The target was a type II toxin-antitoxin system RelE/ParE family toxin.

Target sequence: MFHLLIEQEQVDKINSFDEKSRRITKEKLLSLRENPYPGKRGDKEKLCLKDGYVLYRLHIGRTWTAFYRIYDEDKAVKILDVMPIEQAHKKYGHFRSFSE

Starting nanobody, numbered sequentially along the chain: EVQLVESGGGLVQPGGSLRLSCAASGFTISRNSIAWFRQAPGKEREGVSGILGGGLFTYYADSVKGRFTISSDNAKNTVYLQMNSLRPEDTAVYYCARSNLLLINSLYEELYDYWGKGTLVTVSS

Structure prediction before any mutation:
Amino acid sequence: MFHLLIEQEQVDKINSFDEKSRRITKEKLLSLRENPYPGKRGDKEKLCLKDGYVLYRLHIGRTWTAFYRIYDEDKAVKILDVMPIEQAHKKYGHFRSFSE
Amino acid sequence: EVQLVESGGGLVQPGGSLRLSCAASGFTISRNSIAWFRQAPGKEREGVSGILGGGLFTYYADSVKGRFTISSDNAKNTVYLQMNSLRPEDTAVYYCARSNLLLINSLYEELYDYWGKGTLVTVSS
Repeated sequence: MFHLLIEQEQVDKINSFDEKSRRITKEKLLSLRENPYPGKRGDKEKLCLKDGYVLYRLHIGRTWTAFYRIYDEDKAVKILDVMPIEQAHKKYGHFRSFSE
Repeated sequence: EVQLVESGGGLVQPGGSLRLSCAASGFTISRNSIAWFRQAPGKEREGVSGILGGGLFTYYADSVKGRFTISSDNAKNTVYLQMNSLRPEDTAVYYCARSNLLLINSLYEELYDYWGKGTLVTVSS
């Protein structure tokens, strides 16, 4: 199973959601521990960004999208951003690099 | 300066309840991952439950799910473990631990860098 990490800013953001959105978001994010890769369910997508970075997108209900990276060697997933679907395409290609 | 002090352990009969406390100082529990681990005599230390974001995410080992509840009081900088329906196999020294990683689901001992001294829980058979 994968270790799940999250950015503090996203913890604060999810805490601000209404109860239903918060519950659904938590459940969907937790599902990434079993399998973070795209499959037959169609709720996860691989994105190849500029600079050769690989990013993944998880659909959360009909309203939210989460962006994450997979660190396969460490068996880790880092949740980077959670946002409304209509805003997700504006963030396309605008993503912070991670220094670890 | 970072300290974790566990309390609330003791002797209890099977089916009983206890509440453990983990008082933290030198850091803010709401911005860290805090977990409970336990070690029974002659056994390896194992993860019990974890909490992140002052309660946004909570996680439980399968062996305690439905019986134990982790919670926090951020104003008191304290994490709690409510243990219900206790069994003899829950007998162990219980440790509170902190990670500076924001871990949602991981109770792997090596990811936690600060540890309390532990509090003994004995469930008599």

All structures and outcomes here are computed predictions, and none was measured in an experiment.

The first candidate, I104M in the binder's CDR3, was predicted to bind far more strongly than the starting design. Isoleucine had formed a backbone hydrogen bond with target L4 and packed against L4, I6 and L30. Methionine kept all of this and also reached L29, so its longer, unbranched side chain probably fitted this hydrophobic patch more fully. This candidate became the baseline.

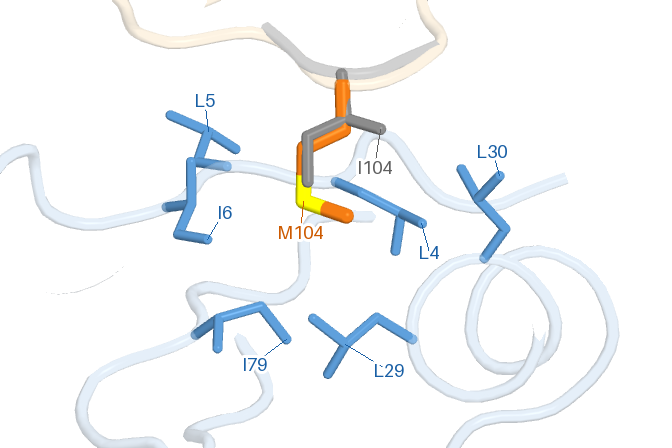
I104M beside target L4, I6, L29 and L30, with the old side chain gray, the new one orange and target residues blue. Here and below, any dashes link polar atoms that lie close in one sampled model; the discussion ignores those that don't recur across predictions.

According to the model, L56I in CDR2 with S106T in CDR3 greatly diminished binding. Binder L56 had nestled among target V11, I14, N15, R22 and K26. Isoleucine kept the backbone hydrogen bond to K26 but packed only against V11 and N15. T106 preserved serine's contacts with target H3, making the altered branching at 56 the likelier cause.

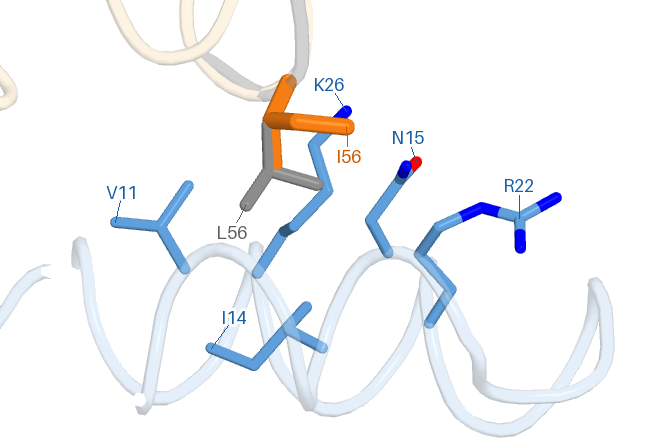
L56I with target V11, I14, N15, R22 and K26.

Where L56P, F57Y, L102R and Y108D were made together, predicted affinity fell steeply, and the model could not place the binder reliably. The original residues had spanned the site: L56 and F57 lay against the target helices, L102 against target I6 and Q8, and Y108 against target H3. Proline's backbone constraints or the new charges could have been responsible.

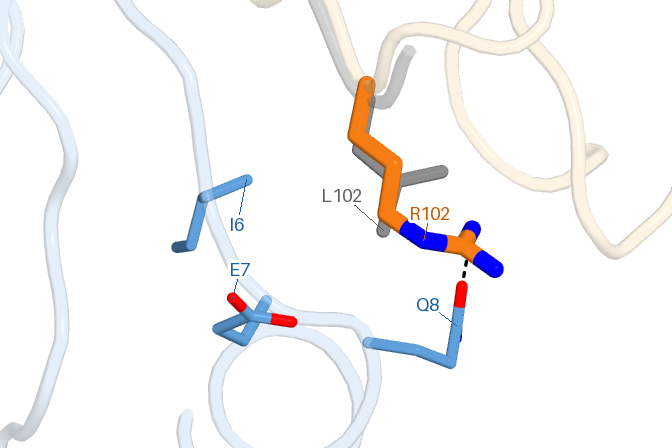
L102R with target I6, E7 and Q8.

The combination of L56Y, F57W, L102Y and N105H was a large predicted regression from the baseline. New hydrogen bonds ran from binder W57, Y102 and H105 to target N15, Q8 and R33, respectively. However, Y56 packed only against N15, position 105 lost its bond to the backbone of target F2, and binder R31 left Q8. The added polar contacts apparently could not offset these losses.

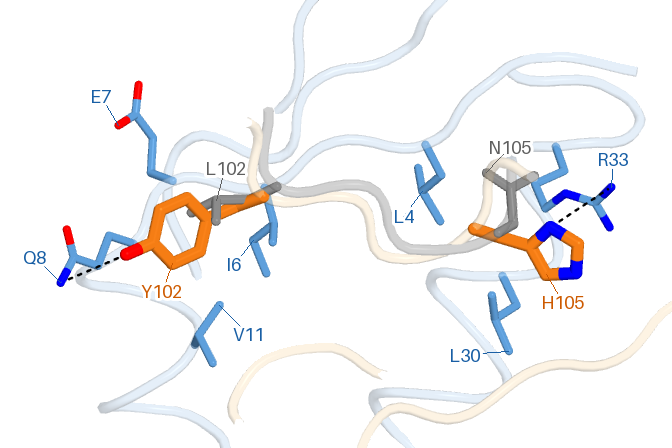
L102Y and N105H with target L4, I6, Q8, L30 and R33.

The L101K and Y112W candidate, with both substitutions in CDR3, was expected to bind more strongly than the baseline. Lysine packed against target L5 as leucine had, presumably through its hydrocarbon stem, while neither aromatic at 112 held a steady contact. Elsewhere, the backbone of binder G53 gained a hydrogen bond to target N15, and M104 reached target I79. The benefit may have been indirect, and both substitutions were carried forward.

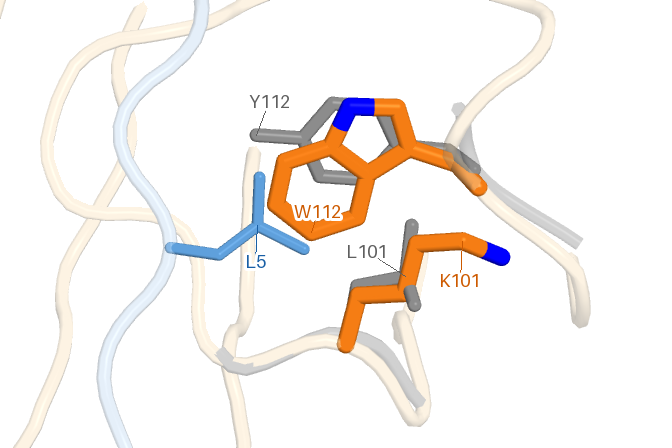
L101K and Y112W, shown with target L5.

In the model, L102S with L111R in CDR3 sharply weakened binding. Serine kept the backbone pairing with target I6 but traded leucine's packing against Q8 for a hydrogen bond. Binder L111 had rested on target H3, whereas arginine found no stable partner, and binder L56 also stopped packing against K26. The loss of nonpolar contact was a plausible explanation.

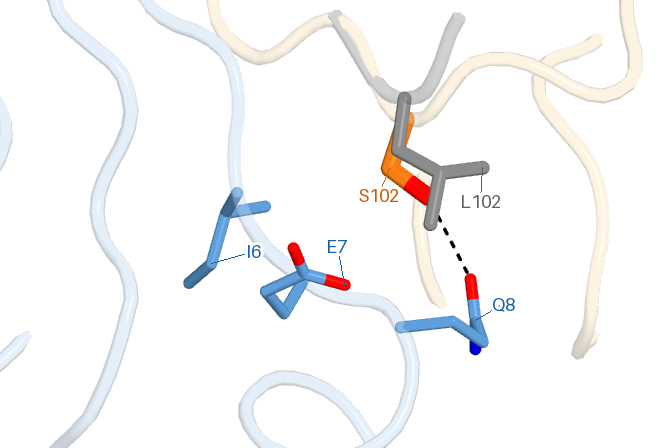
L102S with target I6, E7 and Q8.

With R31K in CDR1, G53R and F57W in CDR2, and Y108H in CDR3, computed affinity dropped far below the baseline, and no dependable complex emerged. Binder R31 had formed a salt bridge with target D12, F57 had covered K26 and L30, and Y108 had touched H3. Arginine may have crowded position 53, where glycine's backbone had bonded to target N15, but that substitution was not isolated.

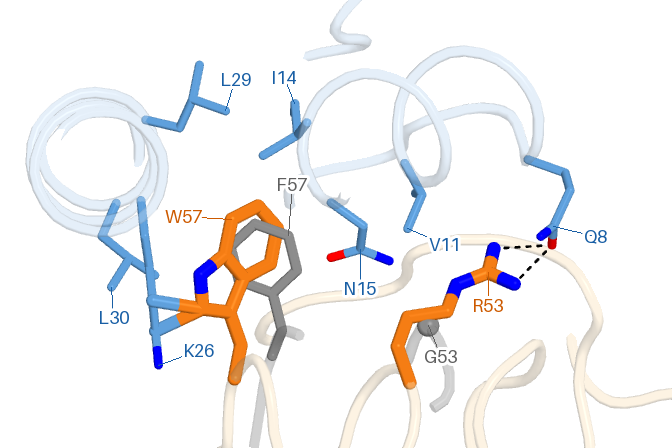
F57W and G53R with target V11, I14, N15, K26 and L30.

L56Q alone was a severe predicted setback, leaving the binder without a convincing placement. Leucine had lain against target V11 and I14 and alongside N15, R22 and K26. Glutamine is similar in size but ends in a polar amide, which suggested that this spot needed a hydrophobic side chain despite its polar surroundings.

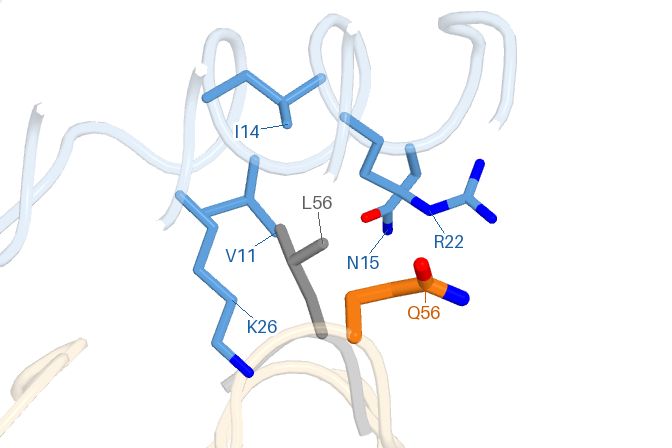
L56Q with target V11, I14, N15, R22 and K26.

The K101V and L103Y candidate was predicted to bind much more weakly than the baseline. Both CDR3 positions still packed against target L5. Binder L52 gained contact with target V11, and M104 lost contact with I79. These small shifts did not explain so large a drop.

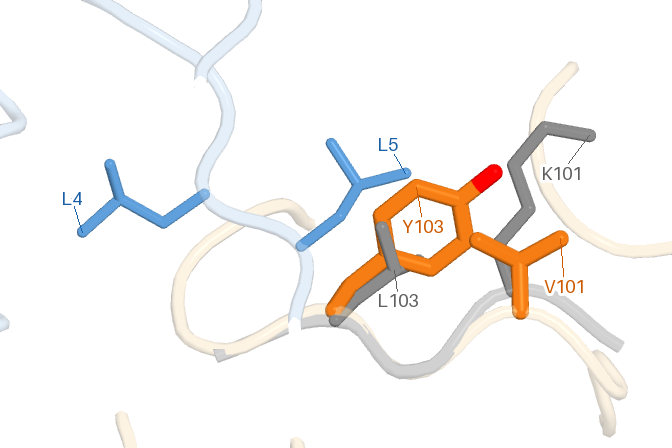
L103Y and K101V with target L4 and L5.

The model indicated that G54N in CDR2, together with N100D, Y108E and E110S in CDR3, enhanced binding. Glutamate at 108 packed against target H3 as tyrosine had, the other positions had no steady target contact before or after, and binder M104 lost its contact with I79. The contacts offered no explanation, although loop shape or charge distribution might have mattered. The whole set entered the baseline.

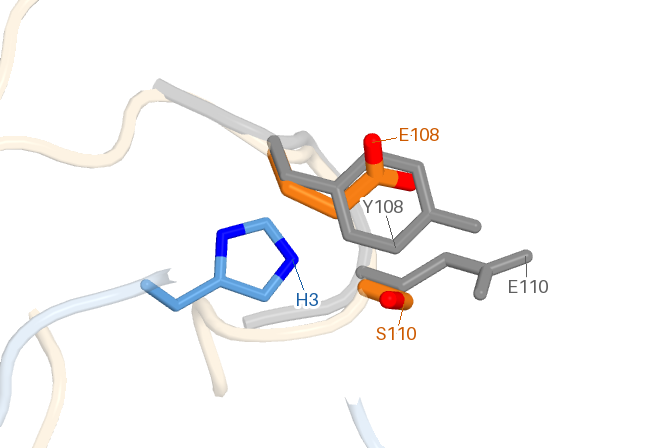
Y108E and E110S, shown with target H3.

When L56A was made, predicted affinity slipped. Alanine retained the backbone hydrogen bond to target K26 but none of leucine's packing. Binder R31 also lost its salt bridge with D12, and F57 lost contact with target L30. Leucine's bulk therefore seemed both to fill its own site and to steady nearby contacts.

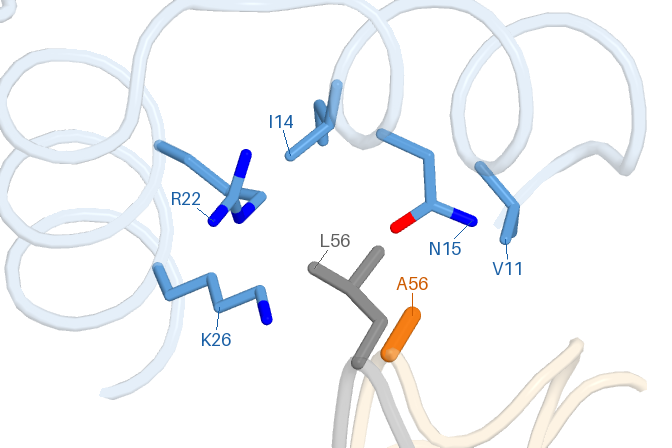
L56A with target V11, I14, N15, R22 and K26.

Pairing R31G with L56I was a step down from the baseline in modelled binding. Glycine gave up arginine's salt bridge with target D12 and only grazed Q8. Isoleucine packed against target N15 and K26 but missed V11, I14 and R22. The bond from binder G53 to N15 and the contact of F57 with L30 also disappeared. Either substitution could have contributed.

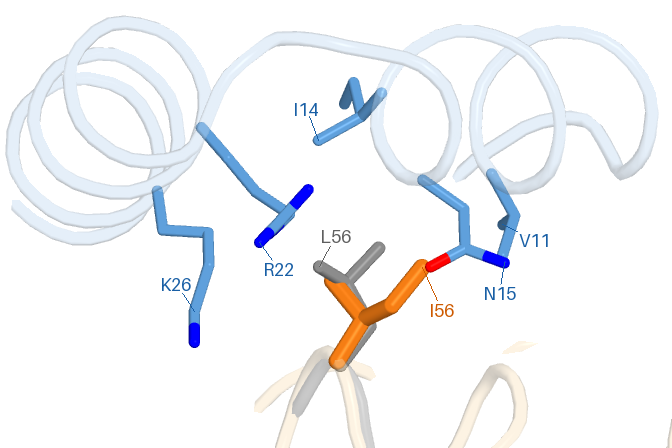
L56I with target V11, I14, N15, R22 and K26.

The candidate carrying S30Q in CDR1 and L102I was expected to bind less well than the baseline. Position 30 stayed peripheral, brushing target V11 and D12 instead of Q8, and I102 kept leucine's contacts with I6 and Q8. Further away, binder M104 exchanged target L29 and L30 for I79, and L56 lost V11. This shift in packing may have outweighed new contacts from binder R31 to Q8 and from L52 to V11.

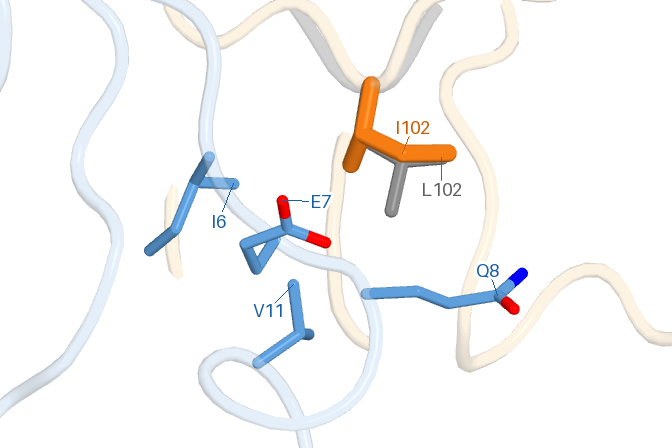
L102I with target I6, E7, Q8 and V11.

By the model's account, L56V with L102H reduced binding. Histidine kept leucine's contacts and added a hydrogen bond to the backbone of target I6. The shorter valine lost packing against target I14, R22 and K26, while binder G53 and F57 again let go of N15 and L30, respectively. The resemblance to earlier candidates pointed toward position 56. Binder M104 regained I79, a contact that by now had accompanied both gains and losses.

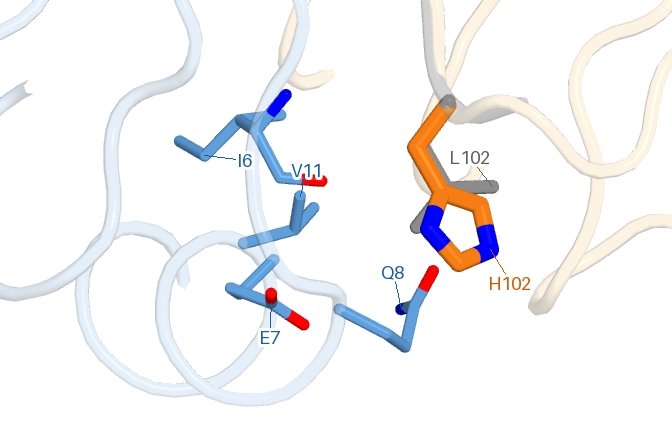
L102H with target I6, E7, Q8 and V11.

Where L52A, G53N, L103I and S106N were combined, predicted affinity plunged and the binder's position became uncertain. In the baseline, L52 had skimmed target I6 and V11, G53 had bonded to N15, L103 had packed against L5, and S106 had bonded to H3. As before, replacing G53 coincided with an unreliable complex, though the accompanying substitutions prevented a firm attribution.

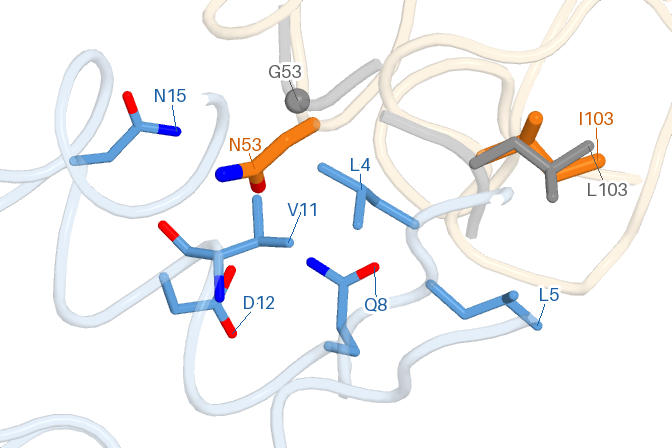
G53N and L103I laid onto the baseline's pose, with target L5, V11, D12 and N15.

L103I with S106T left predicted binding essentially unchanged. Isoleucine still packed against target L5, and threonine's hydroxyl preserved the hydrogen bond to H3, although binder K101 and L111 lost their respective contacts with those residues. This tolerance suggested that L56I and the partners of L103I had driven the earlier losses involving these substitutions. The baseline was retained.

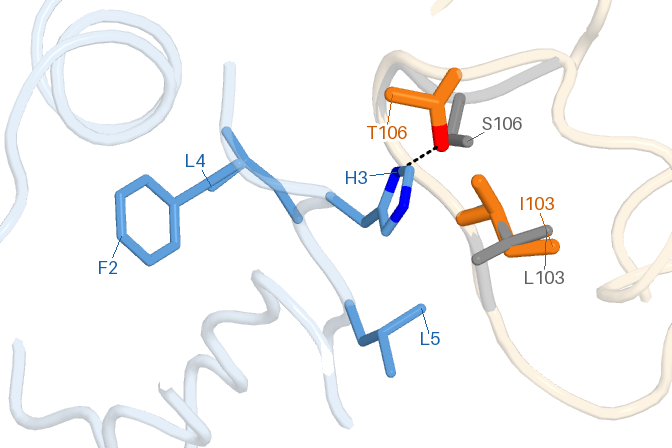
S106T and L103I with target F2, H3, L4 and L5.

The candidate with I29V and I34V in CDR1 and E108P and D113Q in CDR3 was predicted to bind on par with the baseline. Proline packed against target H3 as glutamate had, and the other positions remained without steady target contacts. New packing of binder L52 on V11 and L102 on E7 brought no clear benefit, so these substitutions were not kept.

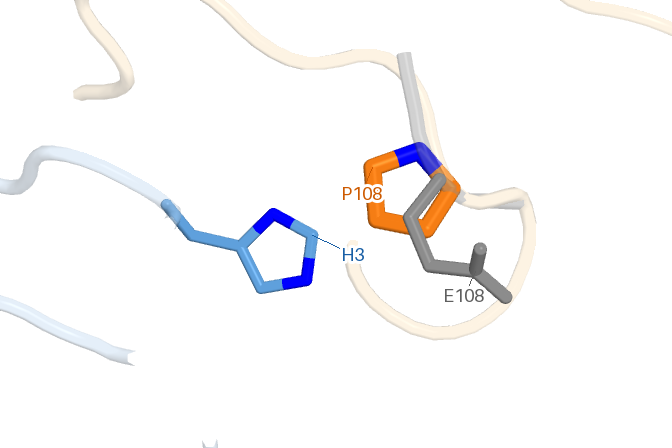
E108P with target H3.

The best design overall carried G54N, N100D, L101K, I104M, Y108E, E110S and Y112W. It had a confidently modelled interface and was predicted to bind far better than the starting nanobody.

Final sequence: EVQLVESGGGLVQPGGSLRLSCAASGFTISRNSIAWFRQAPGKEREGVSGILGNGLFTYYADSVKGRFTISSDNAKNTVYLQMNSLRPEDTAVYYCARSDKLLMNSLEESLWDYWGKGTLVTVSS

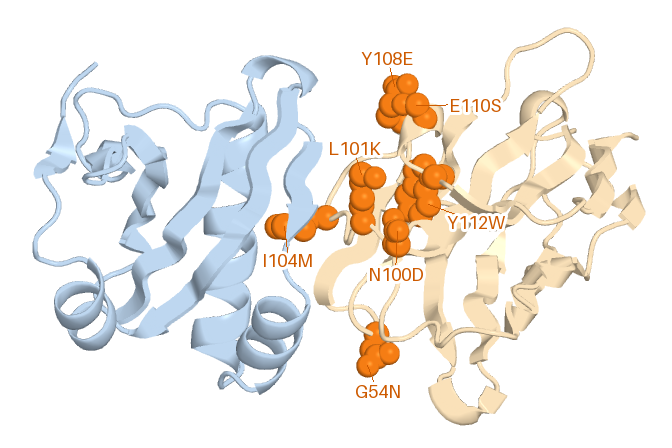
The final complex, with the target pale blue, the binder pale orange and side chains that differ from the start as orange spheres.

The predictions favored a binder that paired its CDR3 backbone with the target strand at L4 and I6 and placed well-fitted hydrophobic side chains against the neighboring helices. Methionine at binder position 104, reaching target L29 and L30, gave the only gain traceable to a single substitution. Leucine suited position 56, between target V11, I14 and K26. Every candidate that replaced it fared worse, and alanine and glutamine each did so alone.

With less certainty, because these positions changed only in groups, the predictions favored keeping binder R31 for target D12, glycine at 53 beside N15, F57 against K26 and L30, leucine at 102 over I6 and Q8, and N105 bonded to the backbone of F2 and L4. There was more latitude near target L5 and H3, where the binder accepted lysine at 101, leucine or isoleucine at 103, serine or threonine at 106, and tyrosine, glutamate or proline at 108. The changes to avoid were those that shrank, reshaped or added polarity to the side chain at 56, or that gave up established packing in exchange for extra hydrogen bonds.